Reading a nanobody interface with a phage tail protein

The target is a phage tail protein from Hyphomicrobiales, possibly a single domain of it. The site consists mostly of strands, where methionines and other hydrophobic residues lie among polar ones, together with a helical stretch carrying an arginine.

Target sequence: MSIWDLHYNALYSSPLAVDAVLVVACGDPPRTIRAFDKTAPKTISFQSGDVLTIAPAAMVRASDLADVDPADLRDAQLTLNGKTWRVVNHQPVPAPTGEAGGEIMLMLSEV

The starting binder is a 123-residue nanobody: EVKLVESGGGLVQPGGSLRLSCAASGGTYSNSNDGWYRQTPGKQRDLVADIDNGGRTYYGDSVKGRFTISRDNTKNTVYLQMNSLKPEDTAVYYCARIVFIYLEYYVYRYDYWGQGTQVTVSS

The predicted pose of the binder on its target:
């Protein structure tokens, strides 16, 4: 058991994480995973008139998705804090030392 | 800065086919979704299909099995093959590149849009 496994287990057990329900493919049983909710959008305007948004997202442990083919995430739905989202992309966030484990940022869109 | 130019729209009979092209110029990003949206007057833009940088695809329910999205990375071009066209497919079709940037614990999103190309399916 690596020190990063202990770290992520403690972090995602904290009250800052929430239970989220993931359905990977149509007809699959739901699974409950711990997630950090980053779904509160913000819009940042520039003087040029350009608009940048903070995308709705959720951070999860990579170990919770170890059995999931990344291609299957394109149709996945994630429910947290009473709202259901479609997973539209994802990005690995490895442990700072590059050891196995780490996190996955899920990029979300409204259904 | 990304610029997107659509082509391939037009008038076609029901049951026909069209192929839309979206040529992109400008920077590339590790996490982006390129795709096609369509809009009829008075309605919101609907996602038709997209493809991400890993080649993973998504299709709206009304077009599954009839439309195919593909990408040629050497030409920085995204294609939408539209088969078995129906009058309800009539719309302005927009190409989009949605860029996601993870920085300092946030995901930033920037949307790039083309000007749109009209597709009309009628007798």
């Amino acid at each position: 058991m690596s020190i990063w496994d202990l770290h992520y287990n403690a972090l995602y057990s904290s009250p800052l994480a929430v239970d989220a329900v993931l359905v990977v493919a149509c007809g699959d049983p739901p699974r409950t995973i711990r997630a950090f909710d980053k779904t509160a959008p913000k819009t940042i305007s520039f003087q040029s008139g350009d608009v940048l948004t903070i995308a709705p997202a959720a951070m999860v442990r990579a170990s919770d998705l170890a059995d999931v083919d990344p291609a299957d995430l394109r149709d996945a739905q994630l429910t947290l804090n009473g709202k259901t989202w479609r997973v539209v992309n994802h990005q690995p966030v490895p442990a700072p030392t590059g050891e196995a484990g780490g996190e996955i940022m899920l990029m979300l869109s409204e259904v | 800065e990304v610029k997107l130019v659509e082509s391939g729209g037009g008038l076609v009979q029901p049951g026909g086919s069209l192929r839309l092209s979206c040529a992109a110029s400008g920077g590339t990003y590790s996490n982006s979704n390129d795709g096609w949206y369509r809009q009829t007057p008075g309605k919101q833009r609907d996602l038709v299909a997209d493809i991400d940088n890993g080649g993973r695809t998504y299709y709206g329910d009304s077009v599954k099995g009839r439309f195919t999205i593909s990408r040629d990375n050497t030409k920085n071009t995204v294609y939408l093959q539209m088969n078995s066209l129906k009058p309800e497919d009539t719309a302005v079709y927009y190409c989009a590149r949605i860029v996601f940037i993870y920085l300092e614990y946030y995901v930033y999103r920037y949307d790039y849009w083309g000007q749109g190309t009209q597709v009309t399916v009628s007798s």

Residues are numbered sequentially along each chain, not by an antibody scheme. All structures and binding changes here are computed predictions, with nothing measured in the lab.

At the start, the binder's CDR1 loop hydrogen bonds to target Val88, Asn89 and Gln91, and CDR2 gathers around target Arg74. CDR3 runs along target residues 52 to 55 and reaches across to the methionines. Each trial makes one or more swaps in the parent, the best design so far.

Trial 1. Arg56Lys appears to compromise predicted binding. In CDR2, Arg56 rests against target Ala71 and Arg74 and makes a backbone hydrogen bond with Arg74. Lysine still touches Arg74 but bonds to the Ala71 backbone instead, while binder Tyr58 shifts from target Arg86 to Asp75. Positive charge alone seems not to replace arginine's longer reach and flat tip.

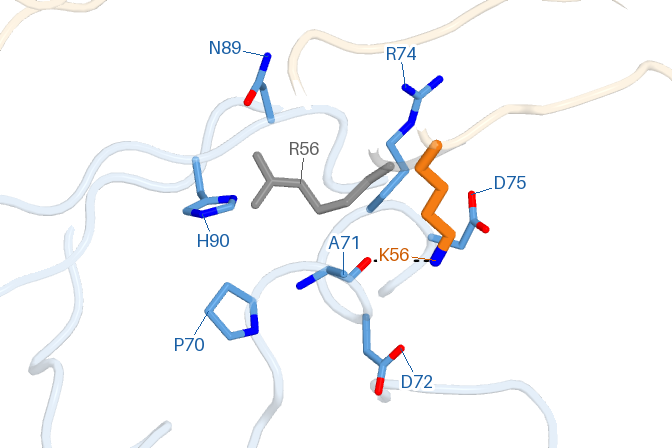
Arg56Lys, with the old side chain in gray, the new one in orange and target residues, including Ala71, Arg74 and Asp75, in blue. Each close-up shows one of several predicted models, with close polar atoms joined by dashes; the text counts only contacts that most of the models share.

Trial 2. The Tyr105Gly variant's predicted affinity for the target increases, and it becomes the parent. This CDR3 position makes a backbone hydrogen bond with target Lys38 both before and after, so the contacts do not explain the gain. Glycine may let the loop turn more comfortably, at little cost where the ring has no evident partner.

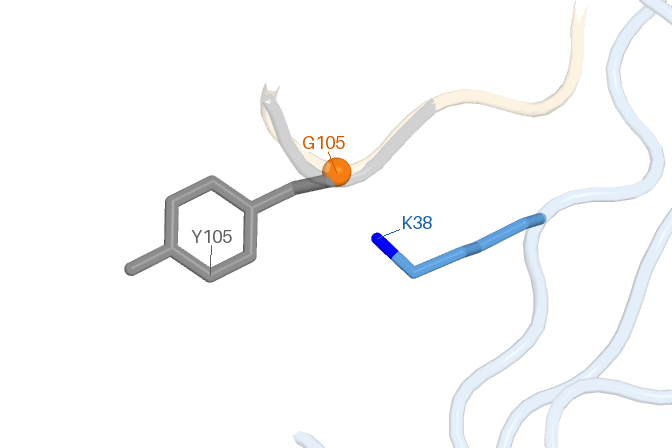
Tyr105Gly beside target Lys38.

Trial 3. Modelling places Arg56Val + Val107Lys far below the parent. In the parent, Arg56 touches target Pro70, Ala71, Arg74 and His90. Val107, in CDR3, pairs its backbone with target Ala55 and nestles among Ala55, Ala57, Met105 and Met107. The variant cannot be placed reliably on the target. Burying a charge in that hydrophobic patch is plausibly costly, but either swap could be responsible.

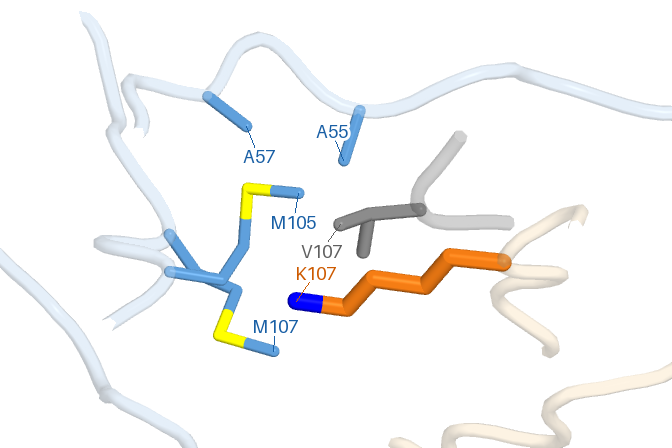
Val107Lys, with the variant laid onto the parent's pose, among target Ala55, Ala57, Met105 and Met107.

Trial 4. With Val107Trp in place, the binder is predicted to underperform the parent by a wide margin. This swap alone leaves the binding arrangement uncertain, so there are no new contacts to trust. The likely reason is shape: the alanines and methionines around the valine may have no room for a large, rigid double ring.

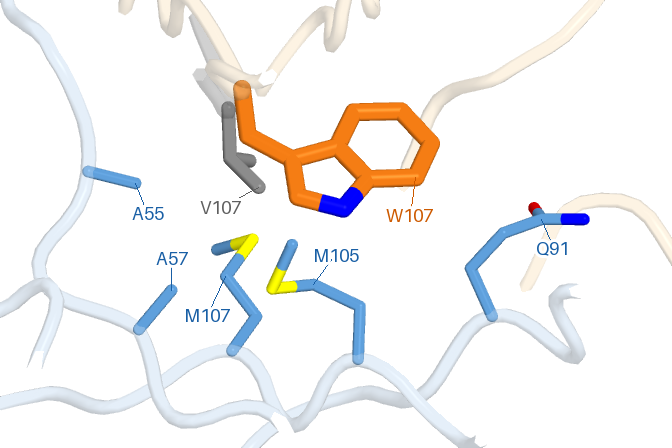
Val107Trp with target Ala55, Ala57, Gln91, Met105 and Met107.

Trial 5. The model estimates that Arg56Asp + Val107Phe greatly diminishes binding, and no dependable complex emerges. Aspartate shortens the side chain facing the target's helical stretch and reverses its charge, while phenylalanine puts a stiff ring in the valine's place. Both could hurt, and the trial does not separate them.

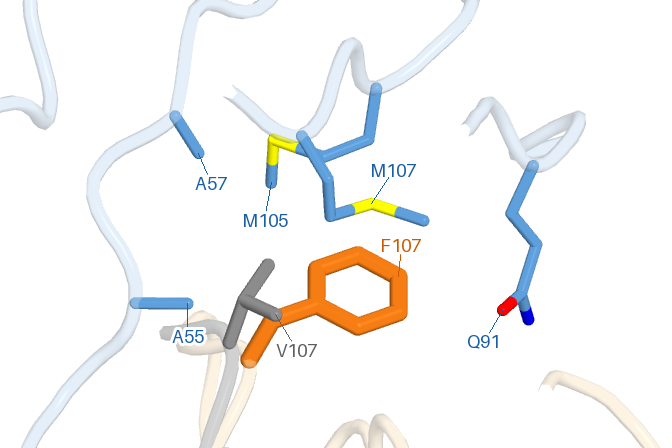
Val107Phe with target Ala55, Ala57, Gln91, Met105 and Met107.

Trial 6. Tyr106Arg appears neutral for predicted binding, so the parent stays. Arginine lies against target Ile54 as this CDR3 tyrosine does, although the neighbouring binder Gly105 loses its hydrogen bond to target Lys38. The carbon stem of arginine may be enough to stand in for the ring.

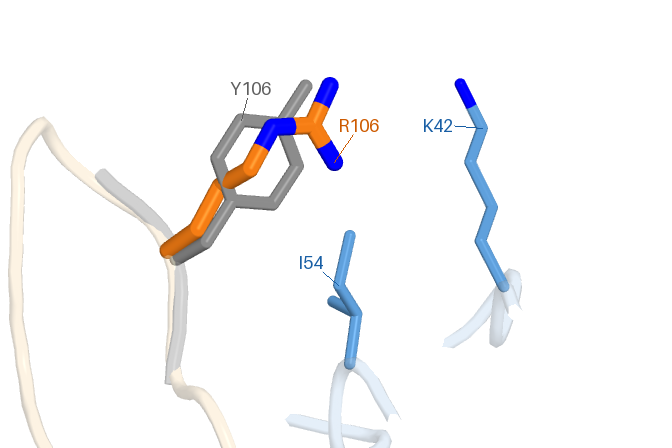
Tyr106Arg near target Lys42 and Ile54.

Trial 7. The Asn31Ile variant's computed affinity rises, and the swap is carried forward. In CDR1, asparagine hydrogen bonds to target Gln91, whereas isoleucine presses against both Gln91 and Met107. Binder Arg56 also gains a hydrogen bond to target Asn89. Nonpolar contact may be worth more here than a polar bond that water could equally supply.

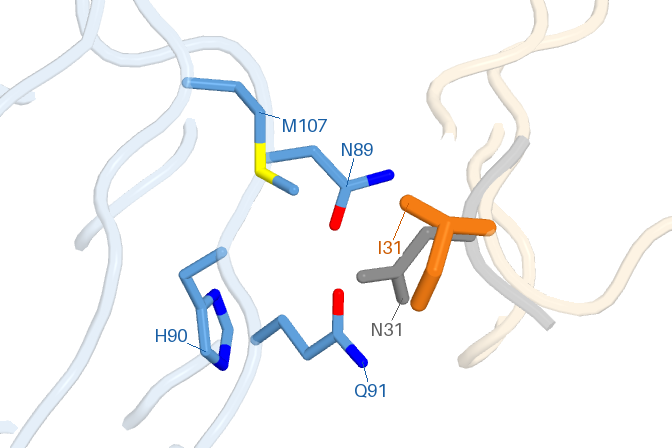
Asn31Ile with target Asn89, His90, Gln91 and Met107.

Trial 8. The prediction puts Tyr102Trp + Tyr110Pro far below the parent. Of these two CDR3 tyrosines, Tyr102 covers target Val93 and Met105, and Tyr110 touches target Leu52. The variant has no trustworthy bound structure. Tryptophan might crowd its patch, or proline might distort the backbone where binder Arg109 pairs with target Thr53, but neither effect is isolated.

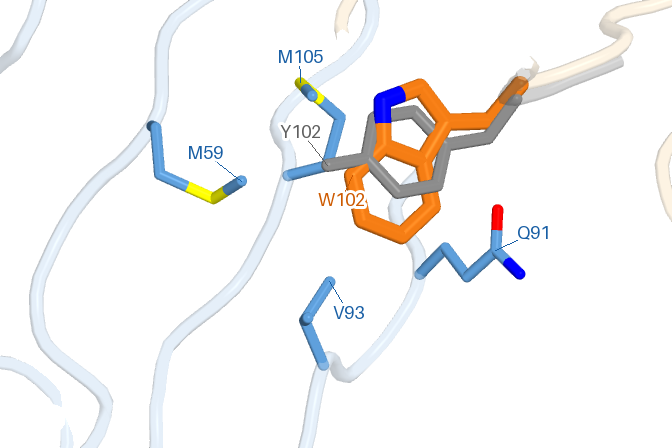
Tyr102Trp with target Met59, Gln91, Val93 and Met105.

Trial 9. With Val107Met in place, the binder roughly matches the parent in predicted binding, and valine stays. Methionine keeps the backbone pairing with target Ala55 and touches Ala55 and Met107, but not Ala57 or Met105. Target Asn89 meanwhile trades contact with binder Phe100 for binder Asp52. Position 107 can therefore take a longer hydrophobic side chain, perhaps because methionine bends where tryptophan cannot.

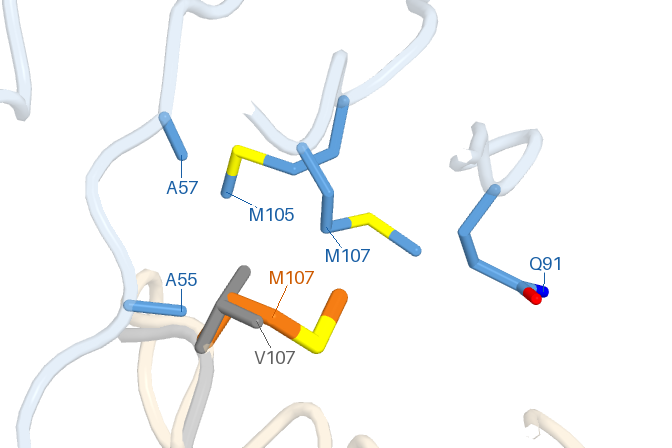
Val107Met among target Ala55, Ala57, Gln91, Met105 and Met107.

Trial 10. The model estimates that Arg56Ser sharply weakens binding. Serine retains contact with target Ala71 and Arg74, including the backbone hydrogen bond, but loses Pro70, His90 and the bond to Asn89. Binder Asp52 also stops packing against Arg74. Serine is probably too short to span this part of the site.

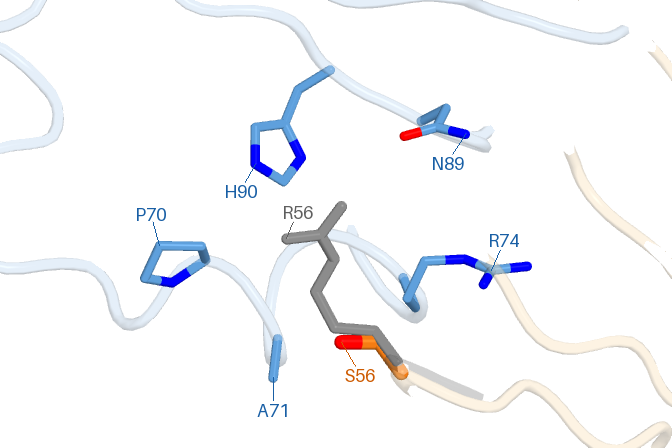
Arg56Ser with target Pro70, Ala71, Arg74, Asn89 and His90.

Trial 11. Ser32Tyr + Tyr108Ile appears to boost predicted binding, and both swaps enter the parent. Position 32, in CDR1, only grazes target Asn89 with either side chain. In CDR3, Ile108 keeps the tyrosine's contact with target Leu52 but gives up Ile54, and binder Arg56 loses its bond to Asn89. These contacts do not account for the improvement, and neither swap can take the credit alone.

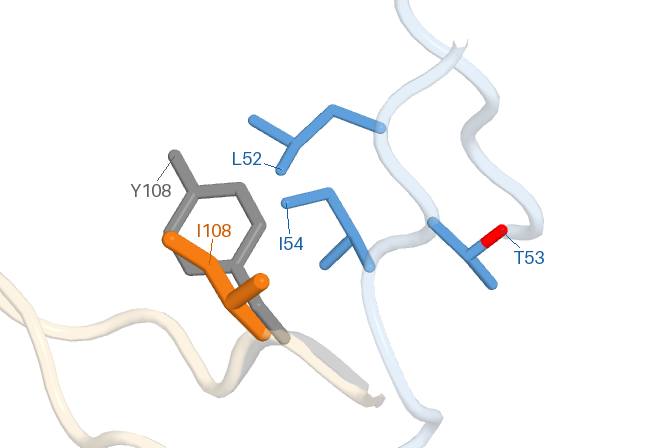
Tyr108Ile beside target Leu52, Thr53 and Ile54.

Trial 12. The Tyr58Ile variant's predicted affinity decreases. This CDR2 tyrosine lies against target Arg74 and Arg86, while isoleucine touches Arg74 and Asp75 and no longer reaches Arg86. Aromatic rings often stack well on arginine, which a shorter, branched side chain may be unable to imitate.

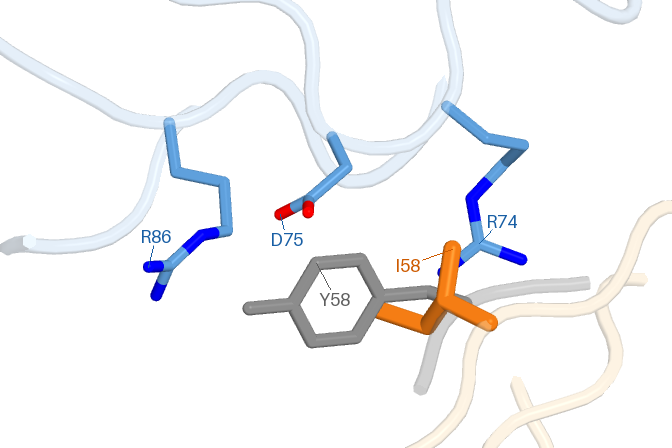
Tyr58Ile with target Arg74, Asp75 and Arg86.

Trial 13. Modelling ranks Asp50Glu + Asn53Tyr far below the parent. In the parent's CDR2, Asp50 forms a salt bridge with target Arg74, and Asn53 hydrogen bonds to target Asn89. The variant's placement is too uncertain to show what becomes of either link. Glutamate keeps the charge but could overreach, and tyrosine could be too bulky, so the cause remains open.

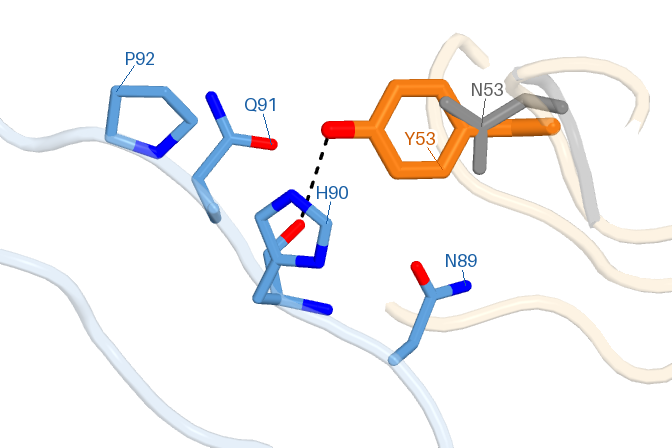
Asn53Tyr with target Asn89, His90, Gln91 and Pro92.

Trial 14. With Asp50Tyr + Tyr106Glu in place, the binder is predicted to fall far short of the parent, and it finds no convincing position on the target. The first swap removes a charged partner of target Arg74, and the second puts an acid beside target Ile54. The missing salt bridge is a reasonable suspect, though this pair alone cannot establish that.

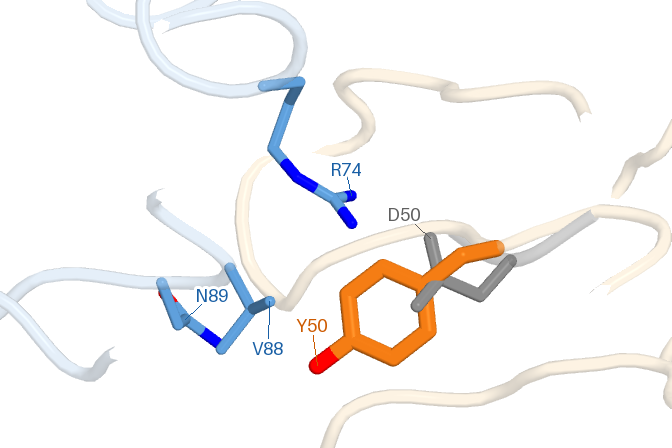
Asp50Tyr, with the variant laid onto the parent's pose, near target Arg74, Val88 and Asn89.

Trial 15. The model estimates that Arg56Ser, now made in the parent carrying Tyr32 and Ile108, diminishes binding. Serine still touches target Arg74 but loses the backbone hydrogen bond to it, along with the contacts to Pro70 and Ala71. The setback is smaller than in trial 10, but both backgrounds favor arginine.

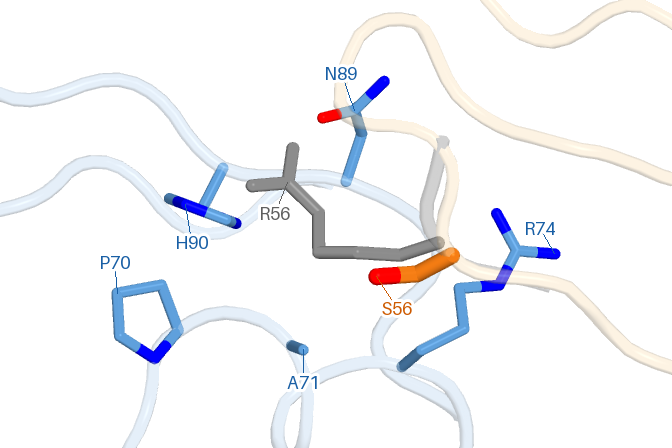
Arg56Ser beside target Pro70, Ala71, Arg74, Asn89 and His90.

Trial 16. Tyr106Glu appears to be neutral in the prediction and is not kept. Glutamate preserves the contact with target Ile54 and adds a salt bridge to target Lys42, while binder Tyr102 picks up target Gln91. Salt bridges often gain little when water competes for them, which may apply here. Since this swap is tolerated alone in the same parent, the large drop in trial 14 points to Asp50Tyr.

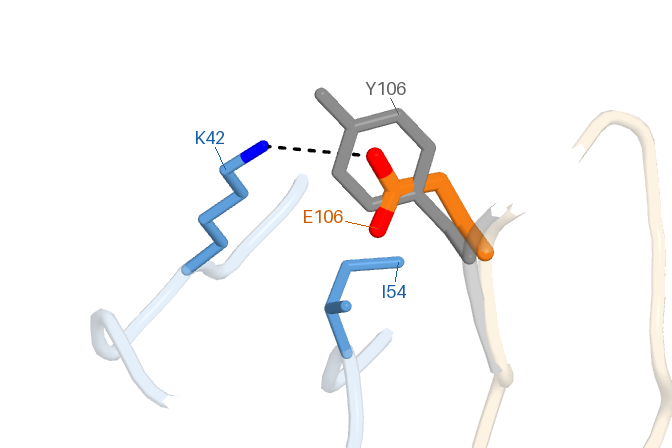
Tyr106Glu near target Lys42 and Ile54.

Trial 17. The Tyr58Phe variant's predicted affinity is about maintained, and the parent is unchanged. Phenylalanine meets target Arg74 and Arg86 just as tyrosine does. Set beside the loss with isoleucine, this suggests that the ring does the work and the hydroxyl is dispensable.

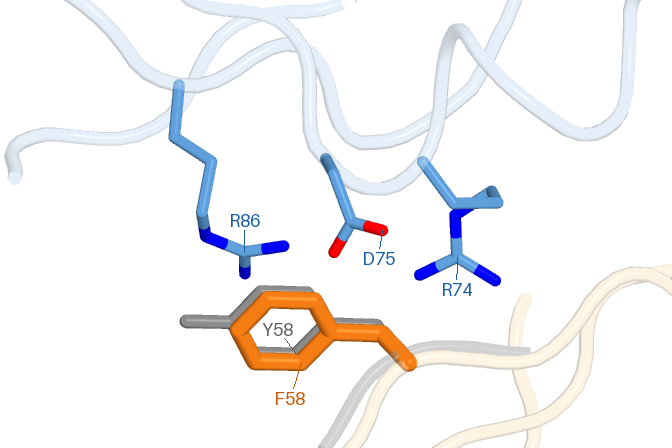
Tyr58Phe with target Arg74, Asp75 and Arg86.

The best design overall is the one from trial 11, carrying Asn31Ile + Ser32Tyr + Tyr105Gly + Tyr108Ile. Its predicted binding is far better than that of the starting nanobody.

Final sequence: EVKLVESGGGLVQPGGSLRLSCAASGGTYSIYNDGWYRQTPGKQRDLVADIDNGGRTYYGDSVKGRFTISRDNTKNTVYLQMNSLKPEDTAVYYCARIVFIYLEGYVIRYDYWGQGTQVTVSS

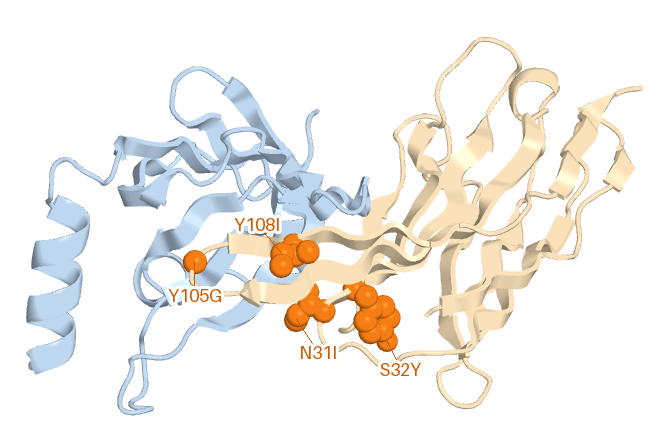
The whole final complex, with the target in pale blue, the binder in pale orange and the side chains that differ from the start as orange spheres.

What does this target want from a binder? Around target Arg74, the predictions favor a CDR2 with aspartates at 50 and 52 for salt bridges, arginine at 56, and an aromatic ring at 58 that also reaches target Arg86. Binder Asn33 and Asn53 supply hydrogen bonds to target Asn89, and isoleucine is preferred to asparagine at binder position 31, beside target Gln91.

In CDR3, the favored design pairs the backbones of Val107 and Arg109 with target Ala55 and Thr53, while binder Phe100 and Tyr102 cover the target's valines and methionines. Position 107 suits a compact or flexible hydrophobic residue, valine or methionine. Glycine is favored over tyrosine at 105, Ile108 is supported only together with Tyr32, and position 106 accepts tyrosine or a long side chain of either charge.

The predictions argue against tryptophan at 107, lysine or serine at 56, isoleucine at 58 and, by inference, losing the acid at 50. Lysine or phenylalanine at 107, valine or aspartate at 56, glutamate at 50, tyrosine at 53, tryptophan at 102 and proline at 110 also call for caution, though each is tested only as half of a pair.